User: What chemical problem does a binder face on this RNA 2',3'-cyclic phosphodiesterase from Armatimonadota? It must cover a largely helical surface where nonpolar side chains lie beside acidic ones and exposed backbone.

Target: MRLFLAIELEPHLADALSSLQARLQERAPDAKVRWVEPENFHLTVQFLGEVAESTLPGVIEACEFLVPPRADFRVGLTGASYFPKKGPLKTLWVGLSEGSEEWKLLVESVEPWMTPLGAPKHGGLVPHITLGRVKEESESLRSALAAEALTECGVQWARRLTLIESFLGPEGATYDTRGTWSFKPNF

Starting 67-residue minibinder: QENPFEKEVKELLRKAYKSGSKETAIKSLIKFYNSQGYDISEEDAAVMYRIYFRGFKEEFEEEEKNQ

Here is the predicted structure of the unmutated complex.
Amino acid sequence: MRLFLAIELEPHLADALSSLQARLQERAPDAKVRWVEPENFHLTVQFLGEVAESTLPGVIEACEFLVPPRADFRVGLTGASYFPKKGPLKTLWVGLSEGSEEWKLLVESVEPWMTPLGAPKHGGLVPHITLGRVKEESESLRSALAAEALTECGVQWARRLTLIESFLGPEGATYDTRGTWSFKPNF
Amino acid sequence: QENPFEKEVKELLRKAYKSGSKETAIKSLIKFYNSQGYDISEEDAAVMYRIYFRGFKEEFEEEEKNQ
């Protein structure tokens, strides 16, 4: 099973990112990008990789223990950016203008529970939400990204951590929810 | 391949499987996690022990049968 833990986007942020995708494509009509579907936008907390089905109960039990005592937090989204910074464009994304430290603390608290279950260790984490994967870039795409680099995409609360199974097909990734846990609400 | 962190935790639990000592495993987990820069409670370690021991127990039983 390919598994990851993520914070999902609320509809108003998914709509804002969908509008951003449309503006980027409109300004770069000769670029070929596989855009992420708005229902699939997410902020990854922990990639688990390929894990055995027998491991799933352990991941679920760890999340049931870890997540409820933790406070929810605000997440704000920045404008368009890309990876890698040098060479051909591969990934288009937005980062966090708010909540990066809370996200990092969450990642650091989750990782030591998941590493003994086979999850890879991470170093040098950059919080991001993928907008699309570039198949054919253009100079107009780089100009479009620069024009949207400072666009504010909105804010939400991170209220839940979701365990997602991913399936990579010829038409891109599809997702199935395997569990959802709520953070402790702030009143 | 197993990562070094997973390997160390599995080895601690293998020793507990052979000795039958849950409490020794929990103390060893706390000591190992502290050595890695994590501050985990005894309650955390007890939950970790339950999760990981269940996950590795079948492998340990298989290893014992092949000796």

Reply: It has to shield the greasy parts without stranding polar groups. The target offers Phe65, Pro112, Trp113, Pro116 and Leu117 for packing, with Glu61 and Glu111 alongside. All structures and outcomes here are model predictions, untested by experiment.

User: Is the binder mutant p.Glu6Ile/p.Tyr38Leu/p.Glu43Asp/p.Ile51Val predicted to strengthen or weaken binding?

Reply: Predicted to weaken it greatly, leaving no reliable pose. The original residues touch target Pro116, Pro112 and Phe65, while Ile51 rests on target Gly58, Glu61, Ala62 and Trp113. Shortening several may loosen the fit, but there are no dependable new contacts to check.

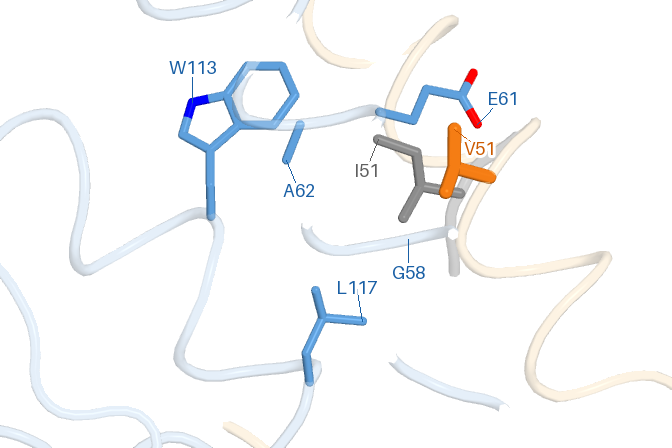
The p.Ile51Val mutation, overlaid on the earlier pose near Gly58, Glu61, Ala62 and Trp113, with the old side chain gray, the new orange and target residues blue. Dashes in these pictures mark polar contacts in a single prediction; the text follows the consensus of the predictions, so the two can differ.

User: If the binder carried p.Phe5Trp/p.Tyr38Asn/p.Asp44Leu/p.Val47Leu, would binding get stronger?

Reply: No, it is predicted to weaken sharply, with no credible placement. In the incumbent, the best design so far, Asp44 and Val47 lie against target Trp113, Phe5 against Thr115 and Pro116, and Tyr38 against Pro112. Extra hydrophobic bulk may not fit, though no single mutation can be blamed.

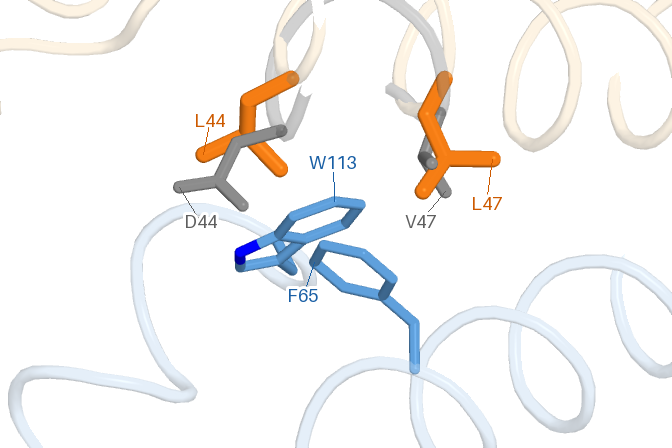
The p.Asp44Leu/p.Val47Leu mutations beside target Phe65 and Trp113.

User: Is p.Asn3Thr/p.Val47His/p.Arg50Glu/p.Phe56Leu worth synthesizing for tighter binding?

Reply: No, its predicted binding is far worse. Binder position 50 loses its salt bridge to target Glu61 and now carries a like charge. Thr3 lacks asparagine's hydrogen bonds to the target backbone at Thr115 and Ala119. These losses probably matter, although His47 still packs on target Phe65 and Trp113.

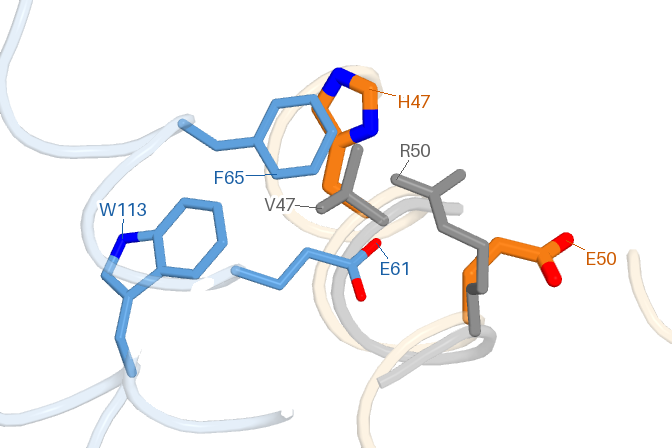
The p.Val47His/p.Arg50Glu mutations with target Glu61, Phe65 and Trp113.

User: Will p.Glu6Gln/p.Tyr49Phe/p.Phe53Leu/p.Gly55Val let the binder engage the target more strongly?

Reply: Yes, more strongly in the prediction, and this becomes the incumbent. Gln6 still packs on target Pro116 and adds a hydrogen bond to its backbone, which an amide can donate and a carboxylate cannot. Val55 reaches target Thr55 and Leu117, where glycine offers no side chain, and should also favor the binder's helix. Positions 49 and 53 make no lasting contact.

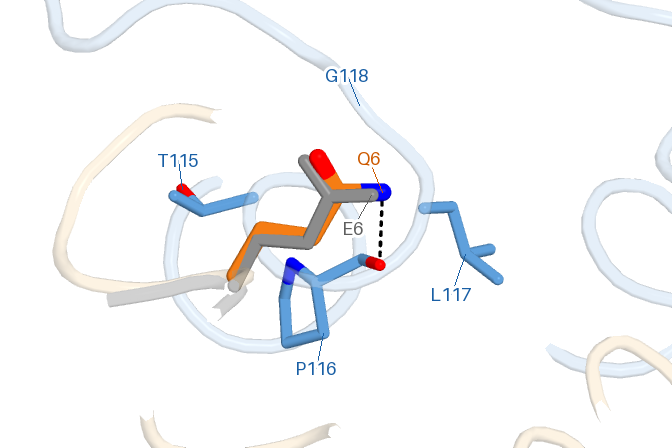
The p.Glu6Gln mutation beside target Thr115, Pro116 and Leu117.

User: Assess whether p.Gln6Glu/p.Tyr38Ile/p.Glu43Phe/p.Arg54His is likely to gain or lose affinity.

Reply: It is expected to lose affinity. Three polar links disappear: binder position 6 to the target's Pro116 backbone, 38 to Glu111, and 54 to Glu61. Histidine, shorter and mostly neutral, is probably a poor substitute for arginine. Phe43 finds no steady partner to compensate.

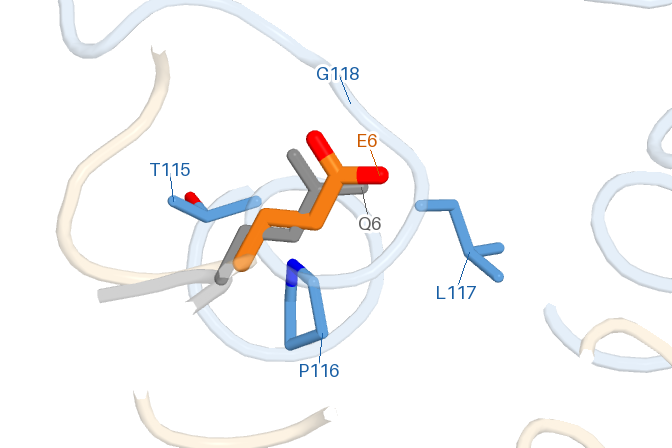
The p.Gln6Glu mutation near target Pro116 and Gly118.

User: What is the expected binding outcome of p.Gln6Asn/p.Tyr33Trp/p.Tyr52Phe/p.Val55Pro?

Reply: Greatly diminished predicted binding. Pro55 gives up valine's packing on target Thr55 and Leu117, and may distort the binder's third helix because proline lacks a backbone NH. Asn6 only grazes the target. Phe52 keeps its packing but loses tyrosine's hydrogen bonds, while Trp33 retains the bond to the target's Pro112 backbone.

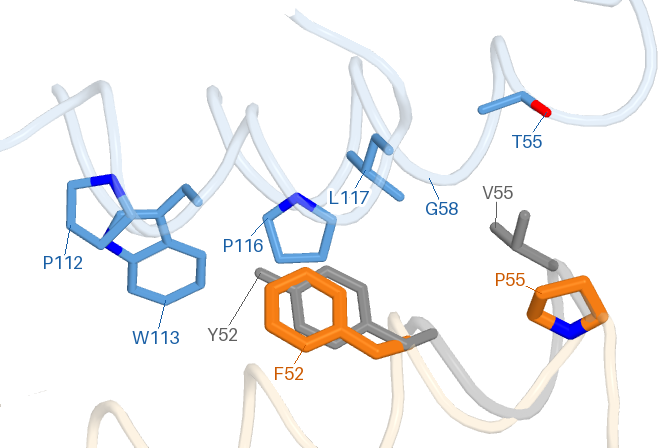
The p.Tyr52Phe/p.Val55Pro mutations with target Thr55, Trp113, Pro116 and Leu117.

User: Is p.Phe5Met/p.Glu43Arg/p.Arg54Lys/p.Phe56Trp predicted to strengthen or weaken binding?

Reply: Predicted to strengthen it, so these mutations join the incumbent. Arg43 now lies against target Phe65, and the larger Trp56 packs on target Pro116, which phenylalanine only brushes. Met5 preserves contact with target Thr115 and Pro116, and Lys54 the salt bridge to Glu61. The added packing may outweigh the hydrogen bonds that Gln6 and Tyr52 lose to the target's Pro116 and Pro112 backbone.

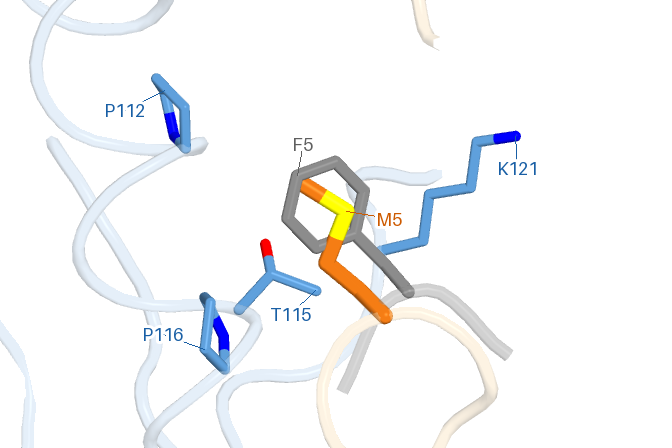
The p.Phe5Met mutation beside target Thr115 and Pro116.

User: With p.Arg43Tyr/p.Asp44Tyr/p.Met48Arg/p.Tyr52Phe, would binding get stronger?

Reply: No, it would weaken greatly in the model. Tyr43 hardly reaches target Phe65, and Phe52 cannot bond to the target's Trp113 backbone. Tyr44 and Arg48 still touch that tryptophan, but may crowd it or bury a charge. The contacts alone do not explain so large a drop.

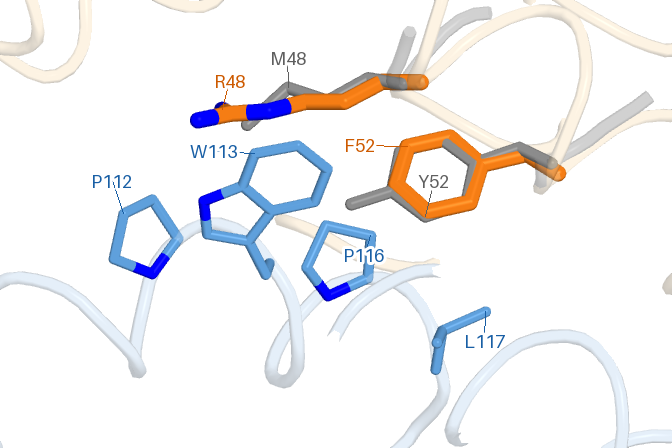
The p.Tyr52Phe/p.Met48Arg mutations near target Trp113 and Pro116.

User: Is p.Met5Ile/p.Asp44Asn/p.Met48Val/p.Arg50Leu worth making for tighter binding?

Reply: No, it is predicted to bind far worse. Ile5, Asn44 and Val48 keep their predecessors' partners, and Asn44 adds target Phe65. The visible loss is Arg50's salt bridge to target Glu61, which leucine cannot replace. That suggests the charge matters, without isolating it.

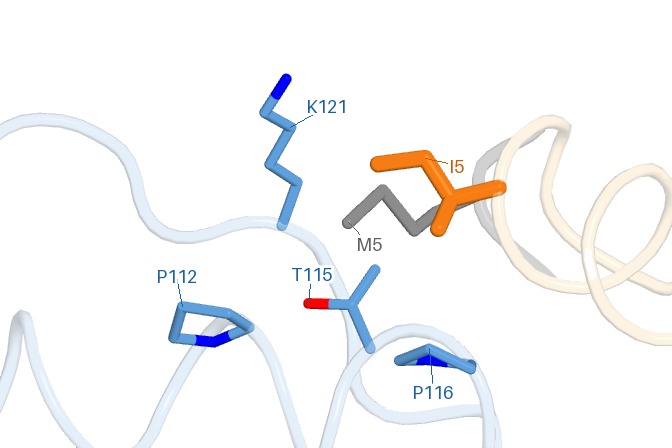
The p.Met5Ile mutation beside target Thr115 and Pro116.

User: Will p.Asn3Tyr/p.Gln6Phe/p.Ile51His/p.Lys54Ser engage the target more strongly?

Reply: No, far less strongly by prediction, and its placement is uncertain. The mutations remove Asn3's hydrogen-bonding amide and Lys54's charge beside target Glu61. They also put a polar ring where Ile51 meets target Gly58 and Ala62. Any of these could contribute.

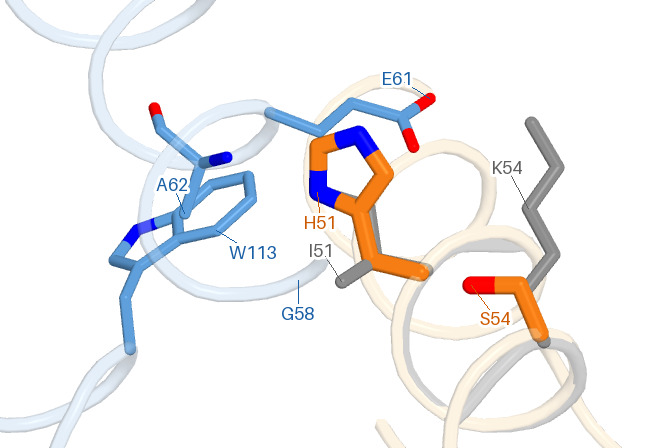
The p.Ile51His/p.Lys54Ser mutations, overlaid on the earlier pose near target Gly58, Glu61 and Ala62.

User: Is p.Met5Phe/p.Gln6Asn/p.Val47Ile/p.Val55Pro likely to gain or lose affinity?

Reply: A large loss is predicted. Phe5 and Ile47 keep the existing contacts, and Asn6 even bonds to the target's Pro116 backbone. However, Pro55 again loses target Thr55 and Leu117, while binder Trp56 leaves Pro116 and Arg43 leaves Phe65. A disturbed third helix would fit that pattern.

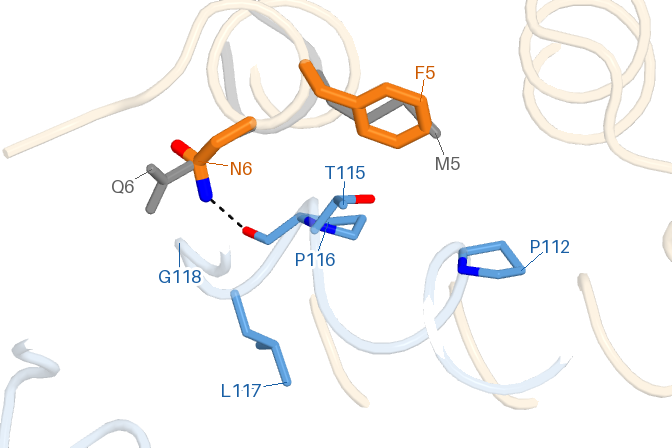
The p.Gln6Asn/p.Met5Phe mutations near target Thr115 and Pro116.

User: What outcome is expected from p.Gln6Asn/p.Tyr33Arg/p.Arg43Met/p.Ile51Leu?

Reply: Much weaker modelled binding. Met43 loses target Phe65, Trp56 loses Pro116, and Asn3 loses its bond to Thr115. Yet Asn6 and Arg33 add hydrogen bonds to the target, and Leu51 adds contact with its Trp113. The contacts give no clear cause, and new ones evidently need not mean a better fit.

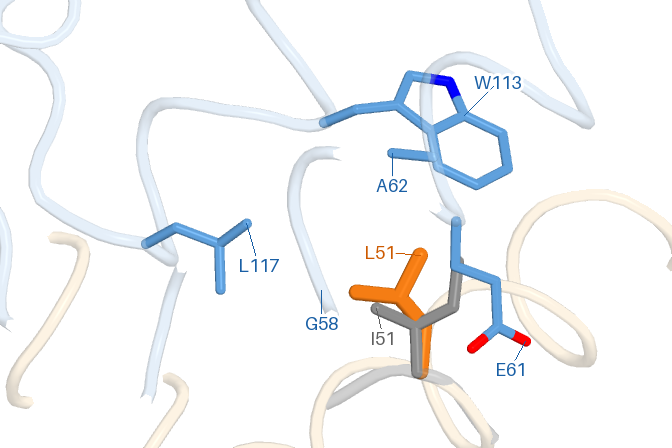
The p.Ile51Leu mutation among target Gly58, Glu61, Ala62 and Trp113.

User: Is p.Gln1Asn/p.Lys18Arg/p.Tyr33Phe/p.Tyr52Phe predicted to strengthen or weaken binding?

Reply: Neither; predicted binding stays about the same, and the incumbent remains. Binder positions 1 and 18 have no steady target partners. Both phenylalanines lose hydrogen bonds to the target backbone but broaden their packing, Phe33 onto Pro116 and Phe52 onto Trp113. The rings seem to matter more than the hydroxyls, so p.Tyr52Phe alone is unlikely to explain the earlier drops.

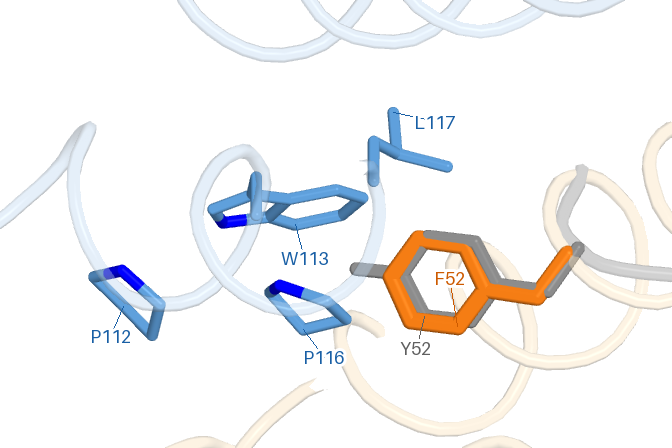
The p.Tyr52Phe mutation beside target Trp113, Pro116 and Leu117.

User: If the binder carried p.Tyr38Asn/p.Asp44Val/p.Ile51His/p.Lys54Phe, would binding get stronger?

Reply: No, it is expected to weaken drastically, with no trustworthy pose. Tyr38 normally covers target Pro112 and bonds to Glu111, Asp44 touches Trp113, and Ile51 and Lys54 both meet Glu61. Changing their shape and polarity together probably undermines several anchors.

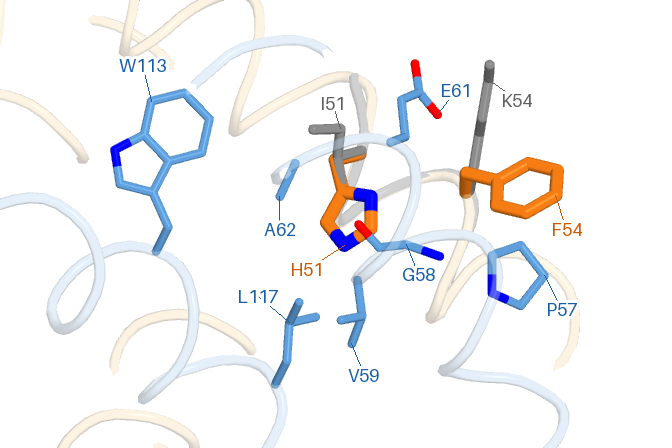
The p.Ile51His/p.Lys54Phe mutations, overlaid on the earlier pose near target Gly58, Glu61 and Ala62.

User: Is p.Asn3Thr/p.Gln6Ser/p.Arg43Met/p.Met48Phe worth synthesizing for tighter binding?

Reply: No, the prediction is far worse binding. Thr3 trades asparagine's backbone hydrogen bonds for packing on target Gly118, and Met43 loses Phe65. Ser6 still touches target Pro116. Phe48 reaches it too, but Met5 loses it and Val55 loses Leu117, perhaps because the added ring shifts the binder.

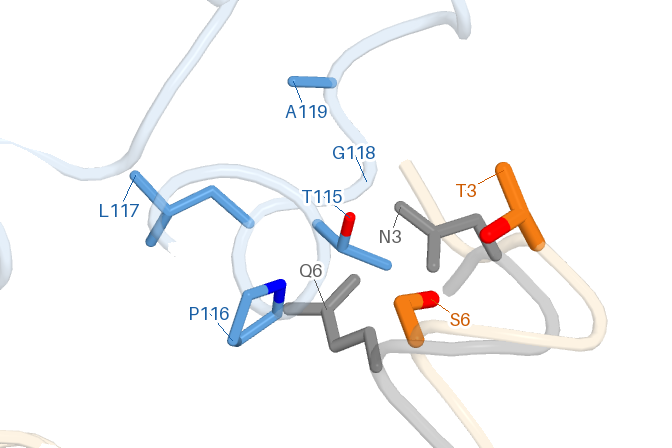
The p.Gln6Ser/p.Asn3Thr mutations near target Thr115, Pro116, Gly118 and Ala119.

User: Which design is best overall?

Reply: The one combining p.Glu6Gln/p.Tyr49Phe/p.Phe53Leu/p.Gly55Val with p.Phe5Met/p.Glu43Arg/p.Arg54Lys/p.Phe56Trp. Its predicted binding is far better than the start's, with a confidently modelled interface.

Final sequence: QENPMQKEVKELLRKAYKSGSKETAIKSLIKFYNSQGYDISERDAAVMFRIYLKVWKEEFEEEEKNQ

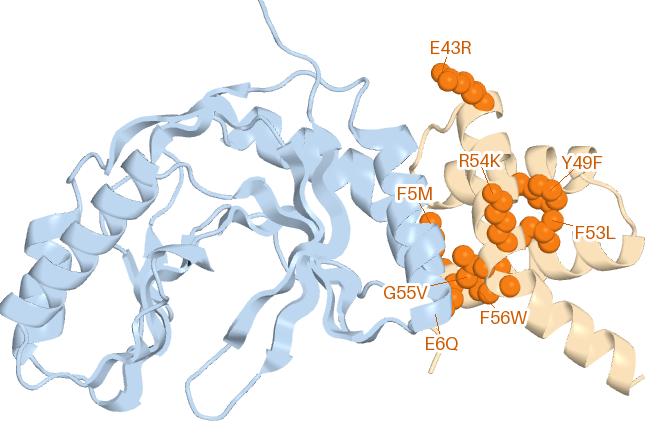
The final complex, with the target pale blue, the binder pale orange and side chains that differ from the start as orange spheres.

User: What does this target want from a binder?

Reply: The predictions favor close packing bordered by a few polar anchors, though mutations come in groups, so individual roles are inferred.

Around target Pro116 and Leu117, they favor binder Met5, Gln6, Val9, Val55 and Trp56, plus aromatic rings at 33 and 52, whose hydroxyls appear dispensable. Around target Phe65 and Trp113, they favor Arg43, Asp44, Val47 and Met48, with Ile51 against target Gly58 and Ala62. The polar anchors are positive side chains at 50 and 54 for target Glu61, Tyr38 for Glu111, and Asn3 for the backbone at Thr115 and Ala119.

They argue against proline at binder position 55, losing either positive charge beside target Glu61, and replacing Asn3 or Tyr38. They also discourage reshaping binder positions 44, 47, 48 and 51, since every mutant altering one of these is predicted to bind far worse.